Student: How does a minibinder grip a site where greasy side chains lie among lysines and acidic residues, covering the former without stranding the charges? The target is the transcriptional regulator MraZ from Verrucomicrobiota.

Target sequence: MISFEQGLYAGEFRHNLDAKKRLTVPSKWRFEGDEKALYLAFRNPCGCVTIYPPALVQELKNKLSSIKLGDQKAQRAVMKLFSGADQFTIDKNGRINLSERLYQQAEISREVVLVGGVDKFHLWNPERYDAYISADEDDGDLSDVLSELGL

Starting binder: LSEIGKRLARRGLARAEAAGDDFGVIMNSIAANHDELTDRERVRSYLPFADMSPIFLRFLRELRREARRRQ

Tutor: Every structure and binding outcome here is predicted by a model, not measured. Substitutions are always in the binder, and each variant is compared with the best design so far, the reference.

Student: L57, in helix 4, rests on target P45. How would binding shift with L57A?

Tutor: It is predicted to strengthen greatly, and this variant becomes the reference. A57 makes no lasting contact, but the binder repositions, giving up two hydrogen bonds to the target backbone while E17, F23 and H34 gain packing against target K73, L81 and S66, respectively. Removing bulk may let the rest seat better.

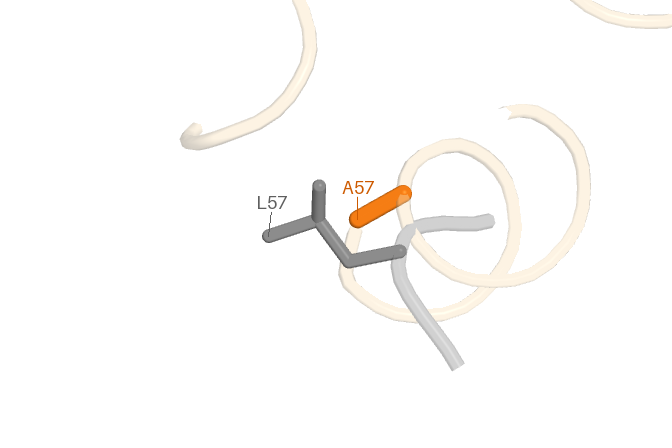
L57A, with the old binder overlaid on the new pose: old side chain gray, new orange, and target residues, none near enough here, blue. The close-ups each come from a single predicted structure, whose polar contacts are dashed; the text counts only contacts that most of the models share.

Student: D22 touches target A77 and K80; I26, target A77, V78 and L81; L47, target L149; and M52, target F42, N44 and T50. Does D22P+I26F+L47A+M52Q raise binding?

Tutor: It doesn't; predicted binding falls sharply. The variant cannot be placed reliably, so its contacts are unknown and no single substitution can be blamed.

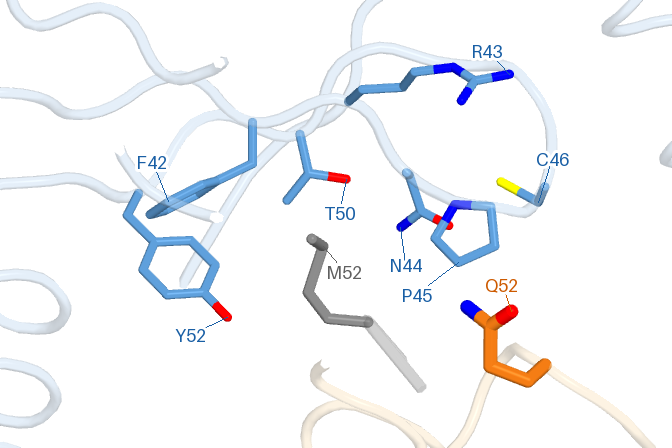
M52Q, overlaid on the reference pose near target F42, N44, T50 and Y52.

Student: I30 lies against target K63 and I67, H34 touches target S66 through K68 and hydrogen-bonds to D71, and R64 grazes target S147. Changing D22 too, should D22I+I30Y+H34W+R64N count as a gain-of-binding variant?

Tutor: No, the computed loss is large, and no dependable arrangement emerges. The bigger rings might crowd the region around target I67, but that is conjecture.

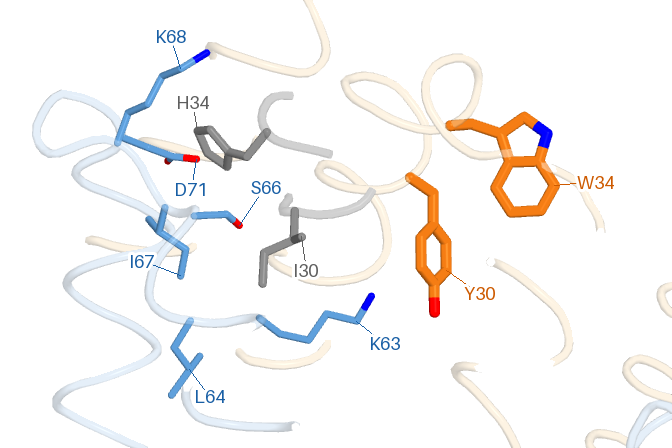
H34W and I30Y, overlaid on the reference pose near target K63, I67 and D71.

Student: D51 forms a salt bridge with target K120 and a backbone hydrogen bond to target N44. Is D22S+I26E+D51A+R64Q tighter or looser than the reference?

Tutor: Far looser, the prediction says, with the placement uncertain. Plausibly it is costly to bring a carboxylate to a nonpolar patch while removing another from its lysine partner.

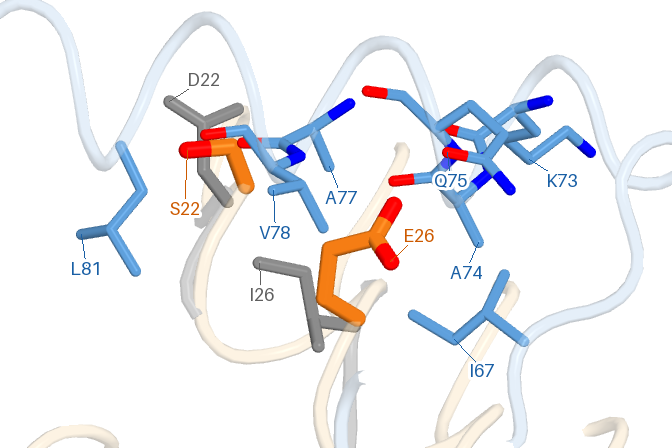
I26E and D22S, overlaid on the reference pose near target A77, V78 and L81.

Student: How would binding shift with I30V, which shortens the side chain against target K63 and I67?

Tutor: It is expected to stay about level, so the reference keeps I30. Valine reaches both target residues, suggesting that the extra carbon adds little.

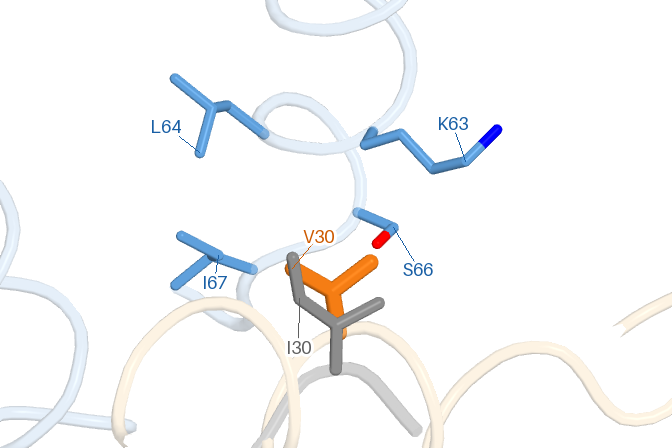
I30V beside target K63, L64, S66 and I67.

Student: Say whether D51Y, replacing the salt-bridge partner of target K120, raises binding.

Tutor: It doesn't; modelled binding drops steeply. Tyrosine still lies against target K120, but the salt bridge and the backbone hydrogen bond to target N44 disappear. Packing apparently cannot replace those polar links.

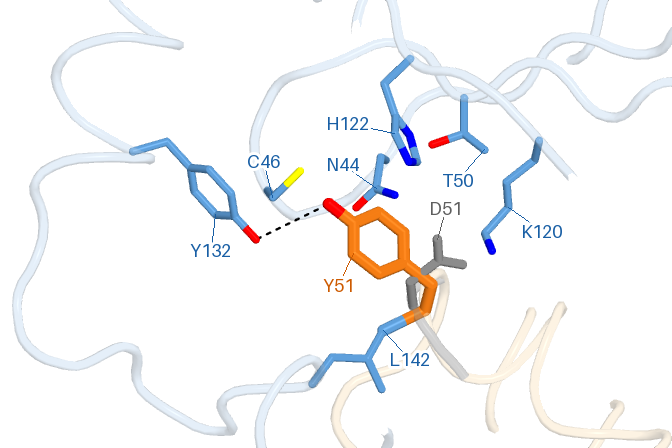
D51Y beside target N44, K120 and H122.

Student: V25 touches target K73 and A77, while M27 just brushes target L60. With L47 and D51 also replaced, is V25D+M27E+L47N+D51Q a gain-of-binding variant?

Tutor: No, it is predicted to lose heavily, and its position is unresolved. Three nonpolar side chains turn polar or charged and the acid facing target K120 goes; any of these could contribute.

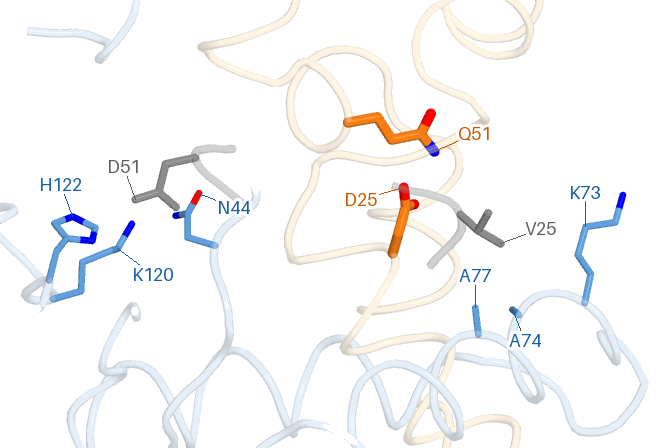
V25D and D51Q, overlaid on the reference pose near target N44, K73, A77 and K120.

Student: R70, in helix 4, has no persistent target contact. Is R70Q tighter or looser?

Tutor: Neither; computed affinity roughly matches the reference, which stays. Glutamine makes no lasting contact either, which probably explains the indifference.

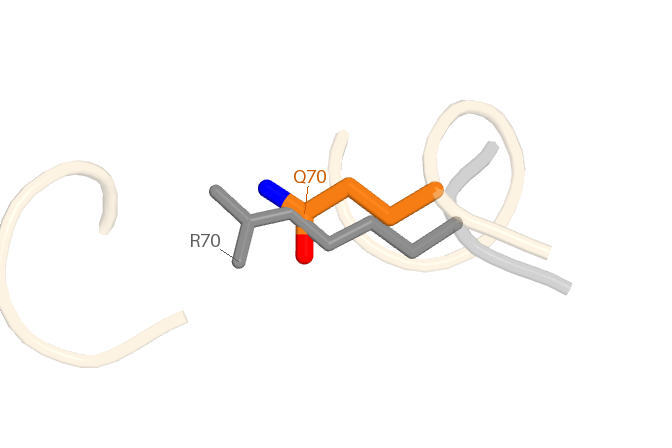
R70Q, with no target residue close enough to draw.

Student: Y46 leans on target K63, V25 and I26 share target A77, and H34 bonds to target D71. How would binding shift with V25I+I26F+H34D+Y46L?

Tutor: It is predicted to weaken. F26 reaches more widely, to target L60, L64, I67, V78 and L81, and L46 keeps target K63. However, I25 loses target K73 and D34 disengages. Those losses may outweigh the added packing, or the ring may fit poorly.

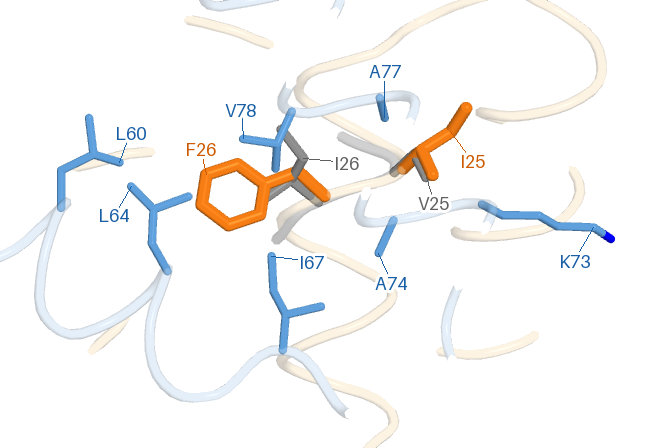
I26F and V25I beside target L60, L64, I67, A77 and V78.

Student: P48 touches target L56, and its backbone hydrogen-bonds to target K120. Does P48W raise binding?

Tutor: It doesn't; it lowers predicted binding greatly. Tryptophan keeps both interactions and adds target I2 and E59, so the contacts don't explain the loss. Perhaps proline's compact, rigid ring suits this part of helix 3.

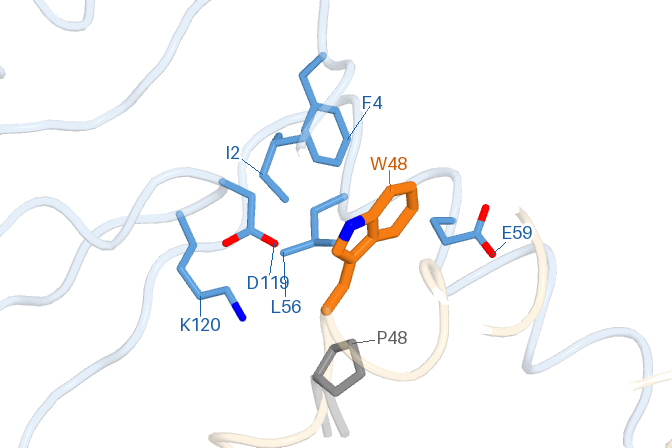
P48W beside target I2, L56, E59 and K120.

Student: E17 forms a salt bridge with target K73, F23 touches target L81, S45 hydrogen-bonds to target K63, and R64 is hardly engaged. Should E17V+F23W+S45E+R64V be considered a gain?

Tutor: No, modelled binding is much weaker, and the binder moves. W23 adds target L60 and V64 meets target V145, but the bridge to target K73 is gone. E45 pairs with target K63 yet sits near target E59, so repulsion may offset that attraction.

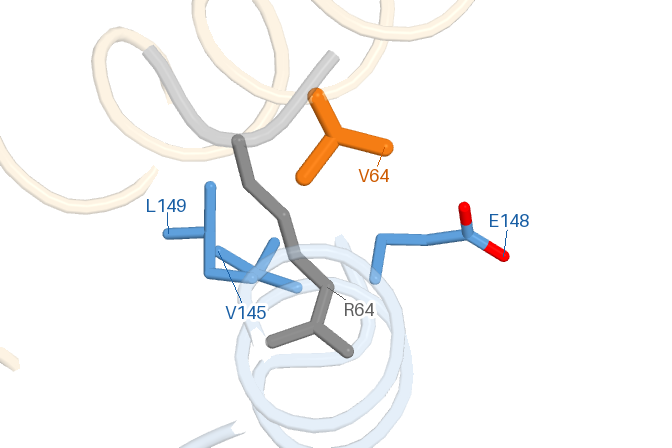
R64V near target V145, E148 and L149, with the old binder overlaid on the new pose.

Student: G12 in helix 1, R40 and R42 in helix 3, and R70 all lack stable target contacts. Is G12A+R40A+R42F+R70Q tighter or looser?

Tutor: Tighter in the prediction, and it becomes the reference, retaining L57A. None of the new side chains holds on to the target, so direct contacts offer no explanation. Alanine may steady a helix better than glycine, and shedding three arginines may ease approach to a lysine-rich site. R70Q alone is neutral; the others are not separated.

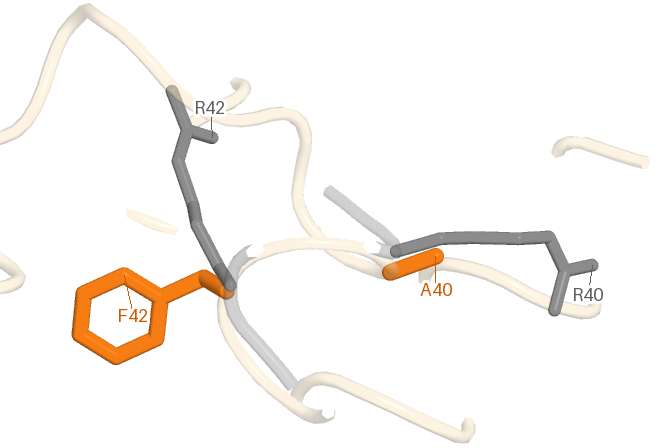
R40A and R42F, with no target residue close enough to draw.

Student: V25 now rests only on target A77. How would binding shift with V25W?

Tutor: It is expected to weaken greatly. Tryptophan meets target K73 and A74 but leaves A77, and binder N33 loses target K68. The ring probably cannot fit where valine sits between the helices.

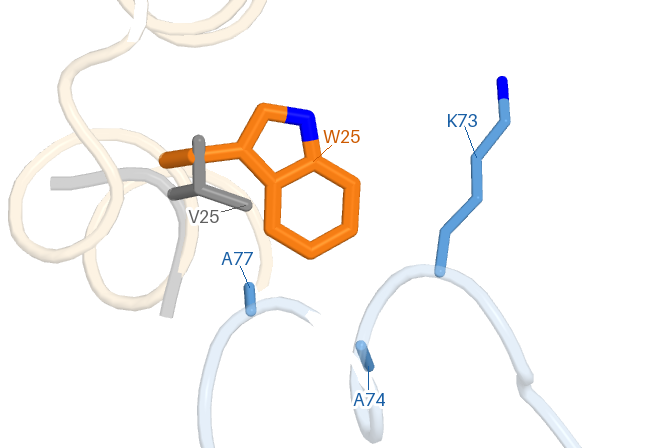
V25W beside target K73, A74 and A77.

Student: F49 nestles among target Y52, L56, E59, L60 and K63, whereas R68 has no regular partner. With E17 and I26 also changing, does E17D+I26G+F49Y+R68H raise binding?

Tutor: It doesn't; computed binding is far lower. D17 preserves the salt bridge and Y49 hydrogen-bonds to the backbone of target L56 and L60, but G26 only skims the target. Lost nonpolar packing and a floppier helix 2 are plausible causes, though neither is isolated.

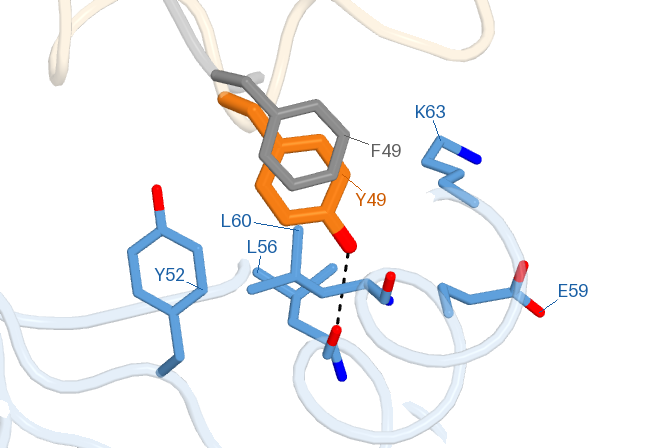
F49Y beside target Y52, L56, E59, L60 and K63.

Student: E17 pairs with target K73 and P48 bonds to target K120, while R44 and R68 lack steady partners. Is E17N+R44Y+P48V+R68L a gain-of-binding variant?

Tutor: No, a large loss is predicted, without a trustworthy geometry. Removing the acid or the proline could be responsible.

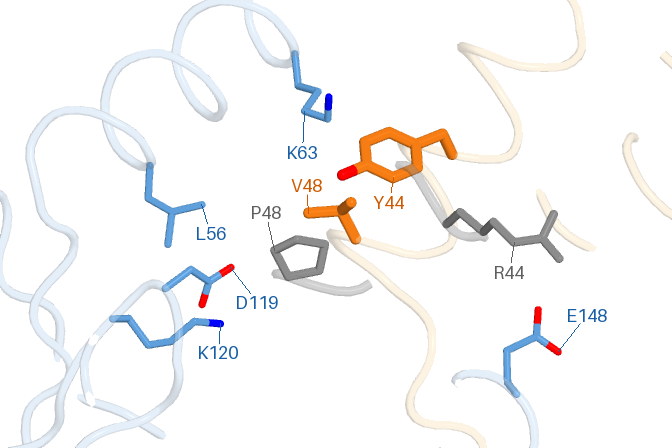
P48V and R44Y, overlaid on the reference pose near target L56, K63, K120 and E148.

Student: P54, in helix 4, only grazes target P45. Is P54I tighter or looser?

Tutor: Much looser, as modelled. Isoleucine presses on target P45 and the binder shifts, with F23 losing target L81 and M52 losing target N44. As with L57, bulk here may interfere with seating elsewhere, although losing proline could also alter the backbone.

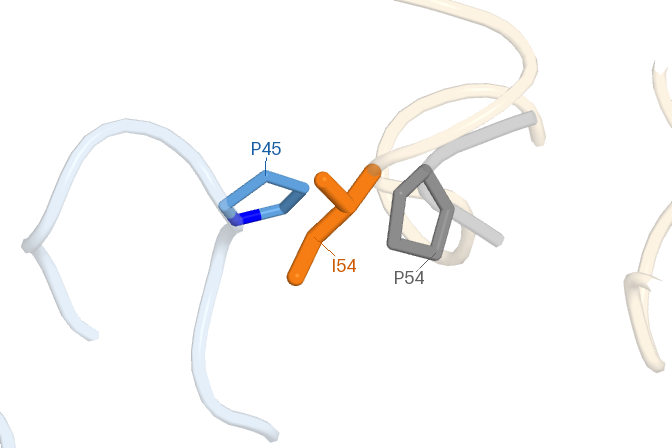
P54I near target P45, with the old binder overlaid on the new pose.

Student: R61 has no lasting target contact. How would binding shift with R61M?

Tutor: Predicted binding hardly moves, so the reference stands. Methionine settles against target V145, E148 and L149, but binder D51 loses its backbone hydrogen bond to target N44. Gains and losses may cancel.

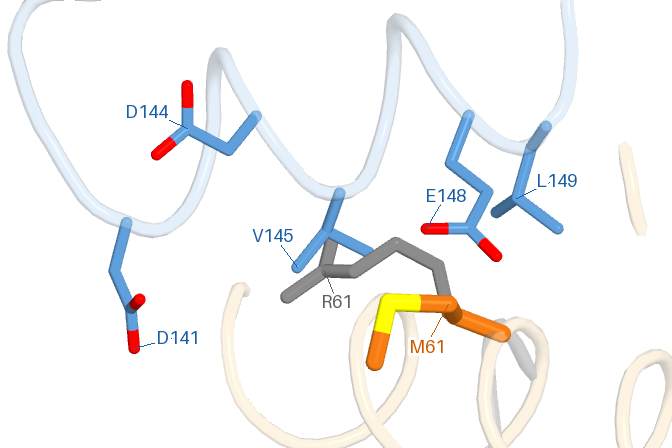
R61M beside target V145, E148 and L149.

Student: F23 still touches target L81. Say whether F23W alone raises binding.

Tutor: It doesn't; it lowers predicted binding. Tryptophan keeps target L81 and adds target F42, Y52 and L60, so the contacts give no obvious reason. The larger ring may crowd a region that binder F49 and M52 already occupy.

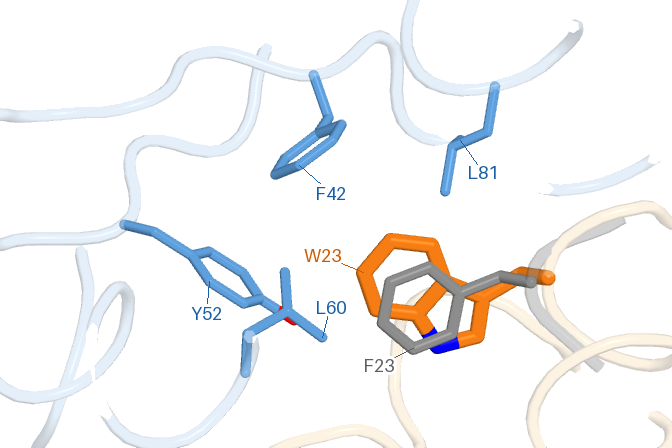
F23W beside target F42, Y52, L60 and L81.

Student: Which design comes out best overall?

Tutor: L57A+G12A+R40A+R42F+R70Q, predicted to bind far better than the start, with a confidently modelled interface.

Its sequence: LSEIGKRLARRALARAEAAGDDFGVIMNSIAANHDELTDAEFVRSYLPFADMSPIFARFLRELRREARRQQ

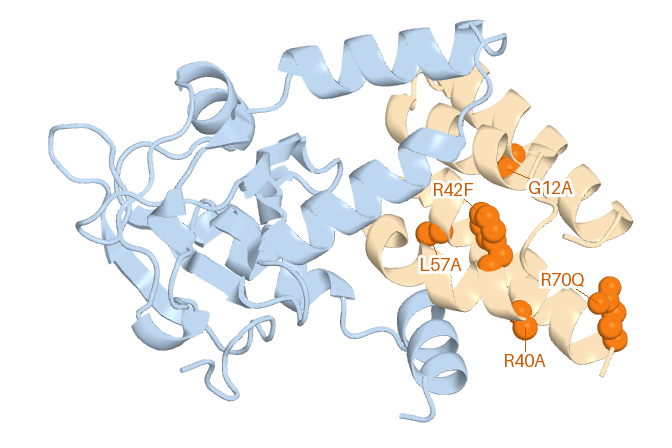
The whole final complex, target pale blue and binder pale orange, with side chains that differ from the start as orange spheres.

Student: What does this target want from a binder?

Tutor: The predictions favor a closely fitted nonpolar center. In helix 2, F23, V25 and I26 cover target A77, V78 and L81, and position 30 accepts isoleucine or valine against target I67. In helix 3, aromatic F49 lies among target Y52, L56 and L60, flexible M52 reaches target F42, and proline is preferred at 48.

Around that center they favor polar partners for the target's lysines: acidic D51 for K120 and, on weaker evidence from combined substitutions, E17 for K73 and S45 for K63. They also favor a small residue at binder position 57 and, as a group, the alanine at 12 and the three arginine replacements away from the contacts.

They disfavor tryptophan at 23, 25 or 48, bulk against target P45, and loss of the acid at 51. Combinations that put charges into the nonpolar center also fare poorly. Above all, touching more of the target does not by itself improve predicted binding.